Interviewer: A tryptophan on one of the target's helices stands out at this site. The target is a phage associated protein, possibly just one domain of it, and the binder is a nanobody, numbered sequentially along its chain.

Target sequence: MKIDYINFFEQVVPDWMRESNVKMQEVGFNTEAYWQWANQSIVAICEKYGNDSLINGQFHLIWEWLEDKANGG

Starting nanobody: QVQLQESGGGLVQAGGSLRLSCAASGTAIFLLPVGWYRQAPGKERELVAGITTHGRTEYADSVKSRFTISRDNAKNTVYLQMNSLKPEDTAVYYCAALLSASVGYYYWGQGTQVTVSS

Folding the sequences together gives this model.
């Protein structure tokens, strides 16, 4: 199946970011509950796209950015 | 739910080789640093080898040049190739994935026994 990369960047990524903000409000940023949710939600998206390298790479960048903020960077 | 499943342990003669596998499910292992740890009877668990998300590796001095850690993101699996095994390598080997360094939270496997006979 051909991946709709435009929809990924226009809808899937922003929707995830909104869900992440909601989750941070529910359980707090840099908590076990937040990181478990983030990992599991990203896995679901990545698997839906067949572990495409661009999809996985984008979420890897987002994950590293969040880890950096958690460590004061 | 997250599971790390080790395999590949067993009994081997000194000088032999084993390849351990750590297959992950319910988590994206490409997002997490992974390490192999070992614990011999009566000893504390020690880091043997680690691999970052970008592929940088580190090794305990006692295993440097003999062991190689690698990652296959397509298979969601991390490996430990152990060559030139010695009786002092006898231990239970665990893989661990670091969910958050700032919280100090790890996912752990159940362990696989490695026994090296002289």
């Amino acid at each position: 199946m051909k991946i709709d990369y435009i929809n990924f960047f226009e809808q899937v990524v922003p929707d995830w970011m909104r869900e992440s903000n909601v989750k941070m409000q529910e359980v707090g940023f840099n908590t076990e509950a937040y990181w478990q949710w983030a990992n599991q939600s990203i896995v679901a998206i990545c698997e839906k796209y067949g572990n495409d390298s661009l999809i996985n790479g984008q979420f890897h960048l987002i994950w590293e950015w969040l880890e950096d903020k958690a460590n004061g960077g | 739910q997250v599971q790390l499943q080790e395999s590949g342990g067993g009994l081997v003669q000194a000088g032999g080789s084993l390849r351990l596998s750590c297959a992950a499910s319910g988590t994206a292992i490409f997002l997490l640093p992974v390490g192999w740890y070992r614990q011999a009877p009566g000893k504390e668990r020690e880091l043997v080898a680690g691999i970052t998300t970008h592929g940088r590796t580190e090794y305990a001095d006692s295993v440097k040049s003999r062991f190689t850690i690698s990652r296959d993101n397509a298979k969601n699996t991390v490996y430990l190739q152990m060559n030139s095994l010695k009786p002092e390598d006898t231990a239970v080997y665990y893989c661990a994935a670091l969910l958050s360094a700032s919280v100090g939270y790890y996912y752990w496997g159940q362990g696989t026994q490695v026994t090296v006979s002289s």

How do they meet?

Designer: That tryptophan, Trp63, touches the binder's Leu31 and Leu32 in the CDR1 loop and Leu99 in CDR3, while CDR2 hydrogen-bonds to the target's His60 and Glu64. All structures and outcomes here come from a prediction model, and real binding may differ.

Interviewer: Is Ala28Leu likely to gain or lose affinity?

Designer: Likely to gain. This CDR1 residue gives up a backbone hydrogen bond to the target's Asn39, which binder Gly26 takes over, and now reaches Cys46 as well as Val43. Leucine probably covers that nonpolar patch better. This becomes the baseline.

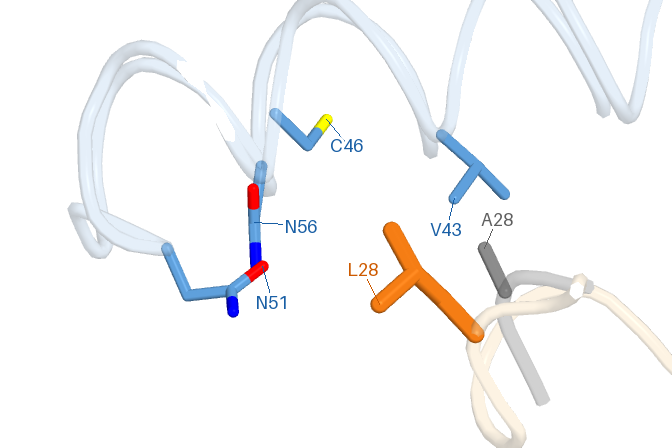
Ala28Leu near Val43 and Cys46, with the old side chain gray, the new one orange and target residues blue. Here and below, any dashes link polar atoms that lie close in one sampled model; the text counts only contacts that most of the models share.

Interviewer: Should I prioritize Leu98Lys + Tyr105His?

Designer: Yes, predicted binding rises, and both CDR3 mutations join the baseline. His105 keeps tyrosine's contact with the target's Glu32 and adds a hydrogen bond, while position 98 makes no lasting contact either way. Binder Thr53 also gains hydrogen bonds to His60 and Glu67. Neither mutation can be credited alone.

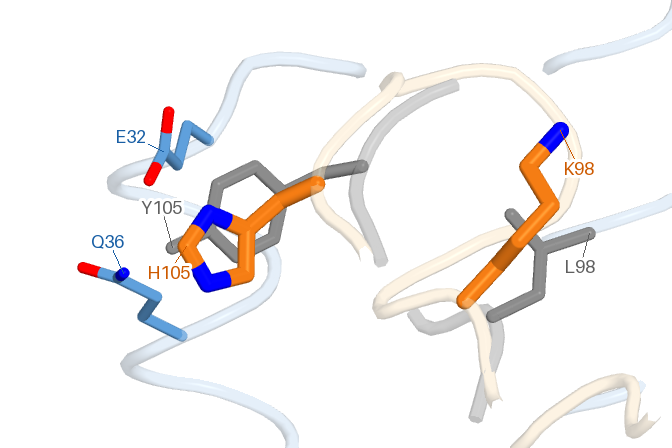
Tyr105His + Leu98Lys, with the target's Glu32 and Gln36.

Interviewer: Would Thr27Ser + Leu31Tyr leave binding unaffected?

Designer: No, predicted binding drops sharply, and the model cannot place the binder reliably. In the baseline, Thr27 hydrogen-bonds to the target's Asn39, and Leu31 nestles against Ile42 and Trp63. Tyrosine may be too bulky there, though serine could share the blame.

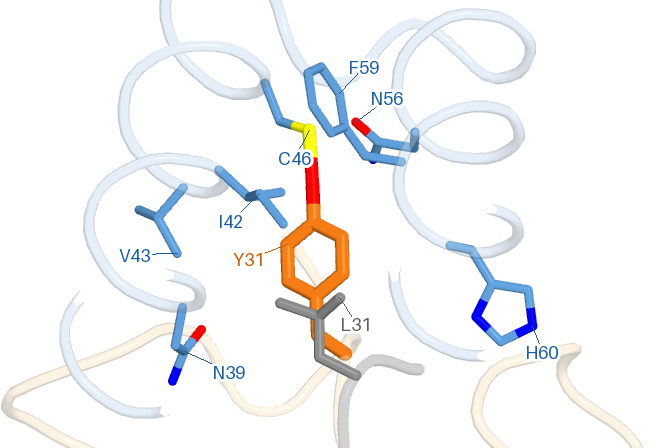
Leu31Tyr, with the target's Asn39, Ile42 and His60.

Interviewer: Does His54Leu + Leu99Trp gain or lose affinity?

Designer: It likely loses a great deal. In CDR2, Leu54 still touches the target's Glu64 but cannot make histidine's hydrogen bond to Asp68. Trp99 keeps leucine's contacts with Glu32, Trp35 and Gln36 and adds Asn39. Either a greasy residue beside acids or crowding at 99 could be responsible.

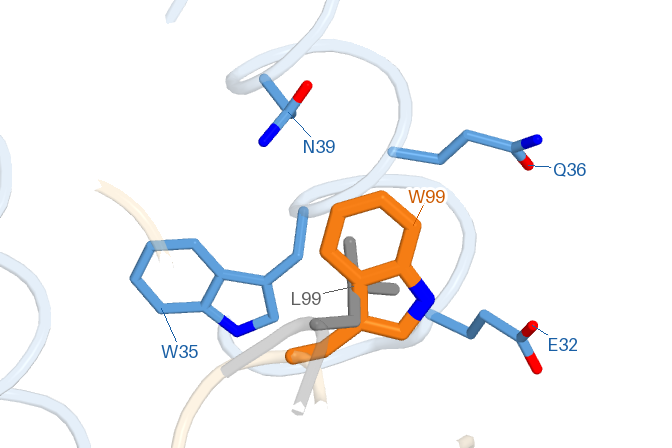
Leu99Trp, with the target's Glu32, Trp35, Gln36 and Asn39.

Interviewer: Is Leu28Tyr + Phe30Leu worth prioritizing?

Designer: No, expected binding falls steeply, with no dependable binding arrangement. Baseline Leu28 covers the target's Val43 and Cys46, and Phe30 lies against Asn56 and His60. Enlarging one while removing the other's ring may spoil CDR1's fit.

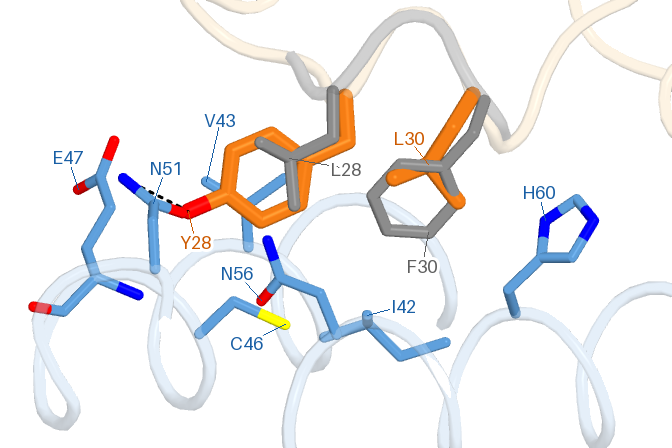
Leu28Tyr + Phe30Leu, with the target's Val43, Cys46, Asn56 and His60.

Interviewer: Would binding be indifferent to Phe30Tyr?

Designer: No, it is predicted to drop. The ring stays against the target's His60, and tyrosine hydrogen-bonds to the backbone of Asn56. But binder Leu31 loses Ile42 and Thr53 loses Glu67, so accommodating the hydroxyl may shift the neighbors.

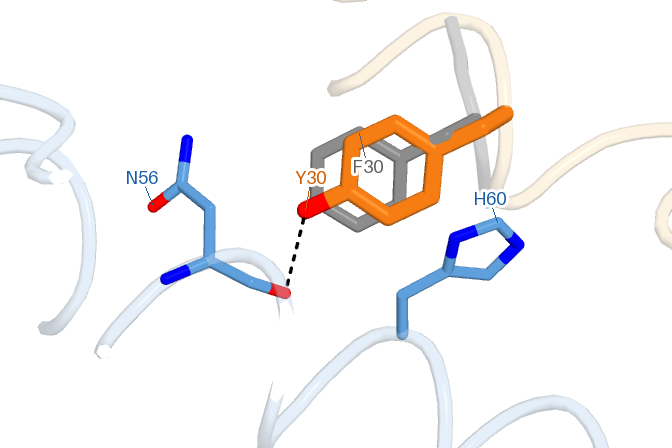
Phe30Tyr, with the target's Asn56 and His60.

Interviewer: Which way does Leu99Asn move affinity?

Designer: Likely down. Leucine rests against the target's Glu32, Trp35 and Gln36, whereas asparagine holds no persistent contact. Nearby binder residues also lose Asn30, Trp35 and Glu67, suggesting that a nonpolar side chain here steadies CDR3.

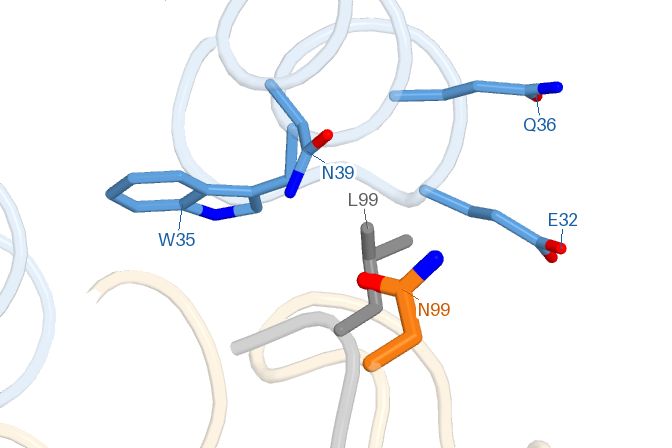
Leu99Asn, with the target's Glu32, Trp35 and Gln36.

Interviewer: Should Phe30Ser be a priority?

Designer: No, modelled binding falls. Serine makes a backbone hydrogen bond to the target's His60 but loses the ring's packing there and at Asn56. Binder Leu28 also leaves Val43, and Leu31 leaves Ile42. The phenyl ring seems to help seat the loop.

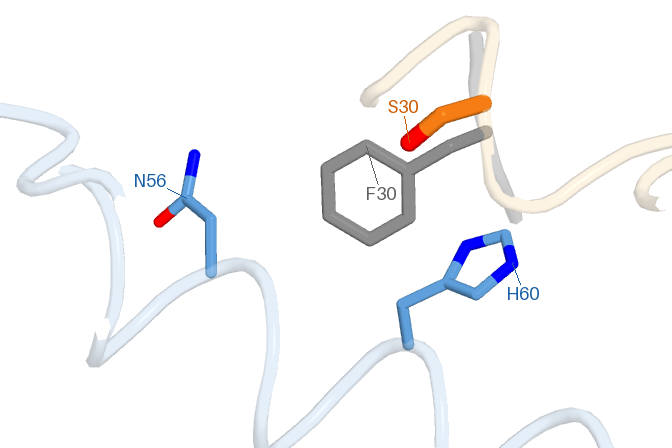
Phe30Ser, with the target's Asn56 and His60.

Interviewer: Is it true that Leu31Phe makes no difference to binding?

Designer: No, a large drop is predicted. Phenylalanine keeps the target's Ile42 and Trp63 and adds Phe59 and His60, yet binder Thr53 and His54 lose their hydrogen bonds to Glu67 and Asp68. The larger ring may push CDR2 out of position, so more contact need not mean a better fit.

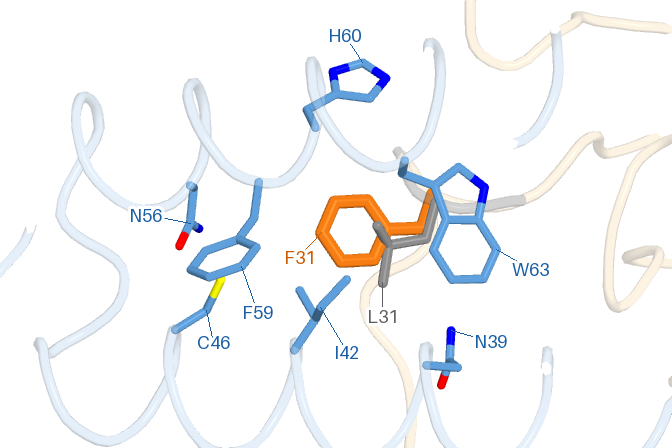
Leu31Phe, with the target's Ile42, Phe59, His60 and Trp63.

Interviewer: Would you expect a gain or a loss from Pro33Ala?

Designer: A likely gain, and it enters the baseline. This CDR1 proline only grazes the target's Glu67, and alanine makes no regular contact. Binder Leu99 trades Glu32 for Asn39. The contacts don't explain the improvement, though a freer backbone might.

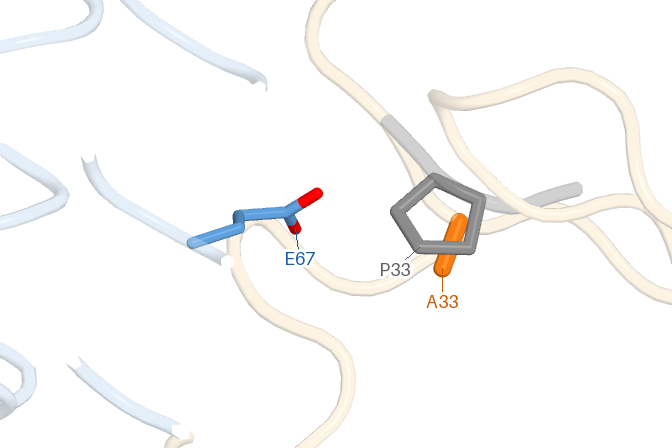
Pro33Ala, with the target's Glu67.

Interviewer: Should I put Leu99Lys + Ser102Ile on my shortlist?

Designer: No, computed binding falls. Lysine loses leucine's snug contact with the target's Trp35, Gln36 and Asn39, only brushing Gln36 and Trp63. Ile102 touches Asn30 without serine's hydrogen bond. The loss at 99 echoes the asparagine variant, but either mutation may contribute.

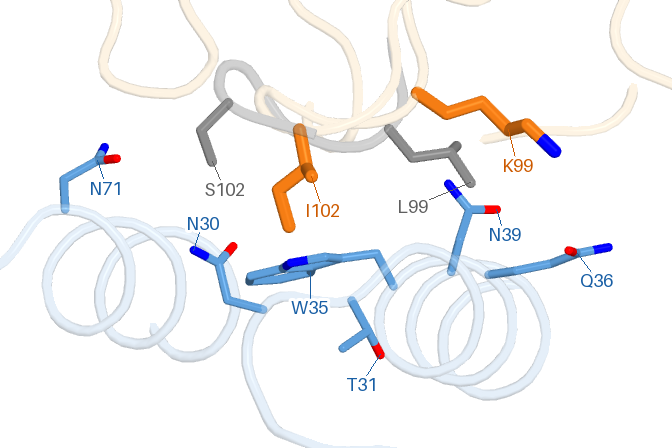
Leu99Lys + Ser102Ile, with the target's Asn30, Trp35, Gln36 and Asn39.

Interviewer: Would Ser102Ala leave binding as it is?

Designer: No, predicted binding rises, making this the baseline. Alanine gives up the hydrogen bond to the target's Asn30 and just skims it, while binder Val103 gains contact with Glu32. That bond appears dispensable, and a small side chain may let CDR3 settle better.

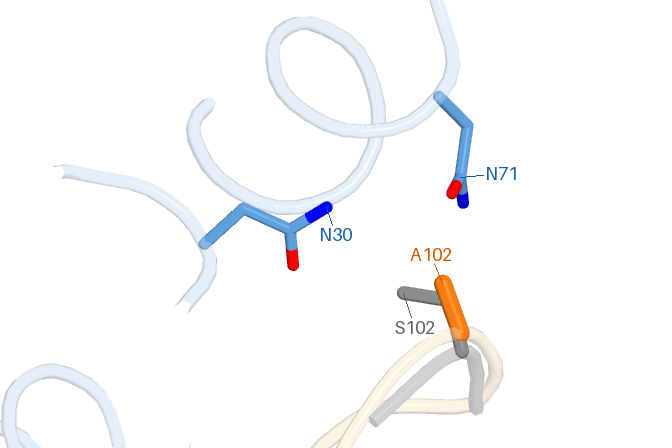
Ser102Ala, with the target's Asn30 and Asn71.

Interviewer: How do you assess Leu32Tyr + Gly104Pro?

Designer: Likely to gain affinity, and both are carried forward. Neither old residue holds a stable contact in the baseline. Tyr32 hydrogen-bonds to the target's Asn39, as binder Thr27 lets go of it. Pro104 lightly touches Glu32 and may stiffen CDR3, where Leu99 gains Trp63 and Ala102 gains Thr31. The credit belongs to the pair.

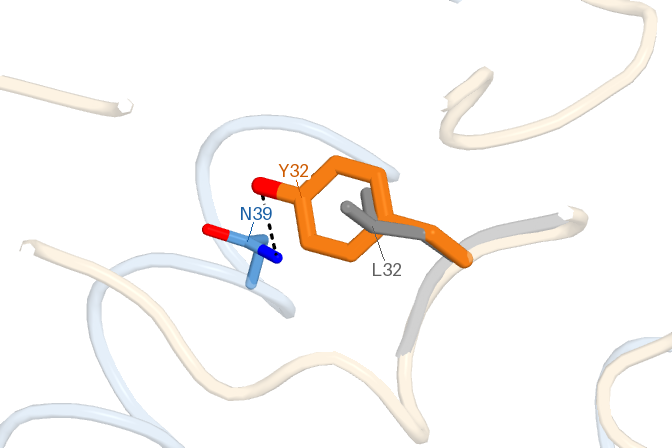
Leu32Tyr, with the target's Asn39.

Interviewer: Does Phe30Ile + Tyr32Asp deserve priority?

Designer: No, predicted binding falls heavily. Isoleucine loses the ring's contacts with the target's Asn56 and His60. Aspartate loses the hydrogen bond to Asn39 and puts a negative charge near Glu67. Lost packing and repulsion are both plausible causes.

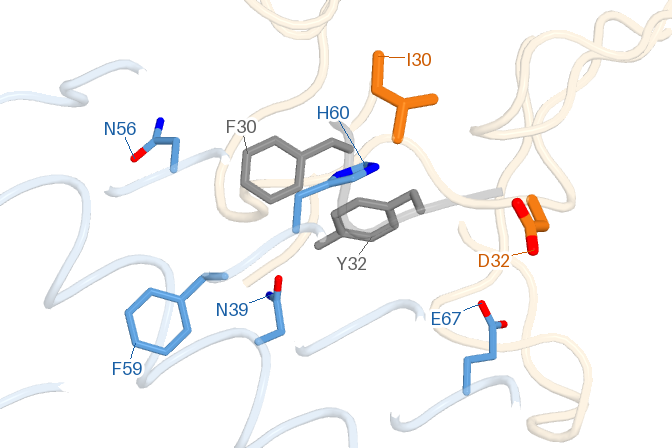
Phe30Ile + Tyr32Asp, with the target's Asn39, Asn56, His60 and Glu67.

Interviewer: Is binding unaffected by Glu58Asn?

Designer: Yes, essentially, according to the prediction. Neither side chain at this CDR2 position engages the target, which probably explains why removing the charge matters little. The baseline keeps glutamate.

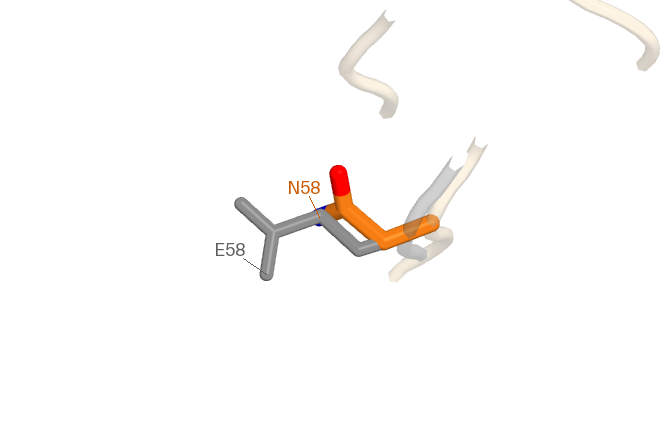
Glu58Asn, with no target residue close enough to draw.

Interviewer: Is Leu31Ile + Ala102Val likely to gain or lose?

Designer: Likely to lose badly, and the model settles on no trustworthy complex. Baseline Leu31 fits against the target's Asn39, Ile42 and Trp63, and Ala102 against Asn30 and Thr31. Both replacements branch next to the backbone, which may not suit such close quarters.

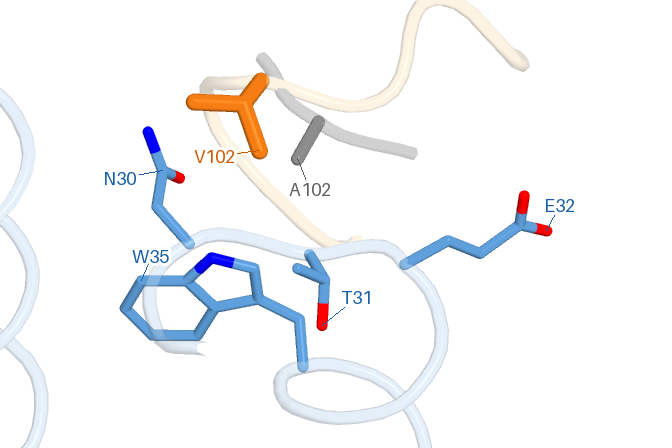
Ala102Val laid onto the baseline's pose, with the target's Asn30 and Thr31.

Interviewer: Should I prioritize Thr53Tyr + Ala102Leu?

Designer: No, expected binding falls a long way. Tyr53 keeps the backbone hydrogen bond to the target's His60 and still touches Trp63 and Glu67, but loses threonine's hydrogen bond to Glu67. Leu102 keeps Asn30 and loses Thr31, and binder Leu99 leaves Trp63. Added bulk at either position could be the cause.

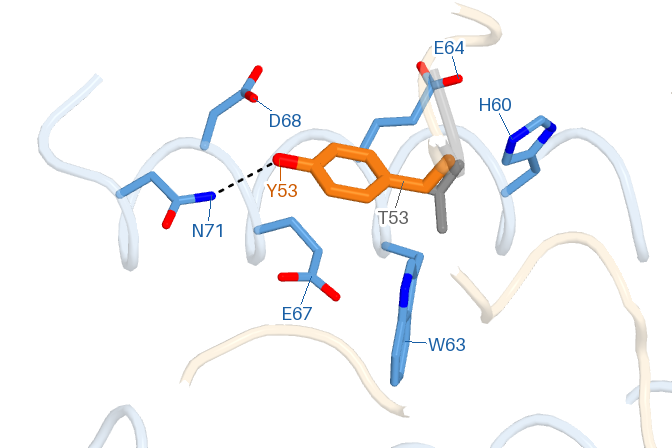
Thr53Tyr, with the target's His60, Trp63 and Glu67.

Interviewer: Which design comes out best overall?

Designer: The one carrying Ala28Leu + Leu32Tyr + Pro33Ala + Leu98Lys + Ser102Ala + Gly104Pro + Tyr105His. It is predicted to bind far better than the start, with a confidently modelled interface.

Final nanobody: QVQLQESGGGLVQAGGSLRLSCAASGTLIFLYAVGWYRQAPGKERELVAGITTHGRTEYADSVKSRFTISRDNAKNTVYLQMNSLKPEDTAVYYCAAKLSAAVPHYYWGQGTQVTVSS

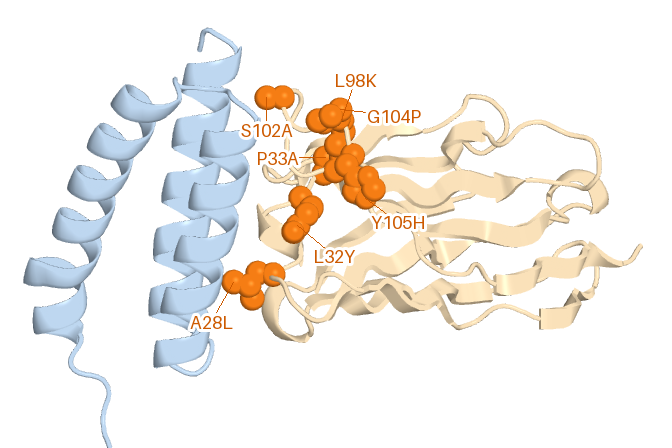
The final complex, with the target pale blue, the binder pale orange and side chains that differ from the start as orange spheres.

Interviewer: So what does this target want from a binder?

Designer: The predictions favor closely fitted nonpolar side chains. In the binder's CDR1, that means leucine at 28 over the target's Val43 and Cys46, phenylalanine at 30 against Asn56 and His60, and leucine at 31 against Ile42 and Trp63. In CDR3, it means leucine at 99 beside Trp35 and Trp63, and a small alanine at 102 by Asn30 and Thr31.

Around these, the best design uses hydrogen-bonding side chains: binder Tyr32 to the target's Asn39, Thr53 to Glu67 and His54 to Asp68. Alanine is favored over proline at 33.

The predictions argue against a bulky ring at 31, a hydroxyl or a missing ring at 30, and a polar residue at 99. Larger residues at 53 and 102, or an acid near the target's Glu67, also look risky, though that evidence comes only from paired mutations.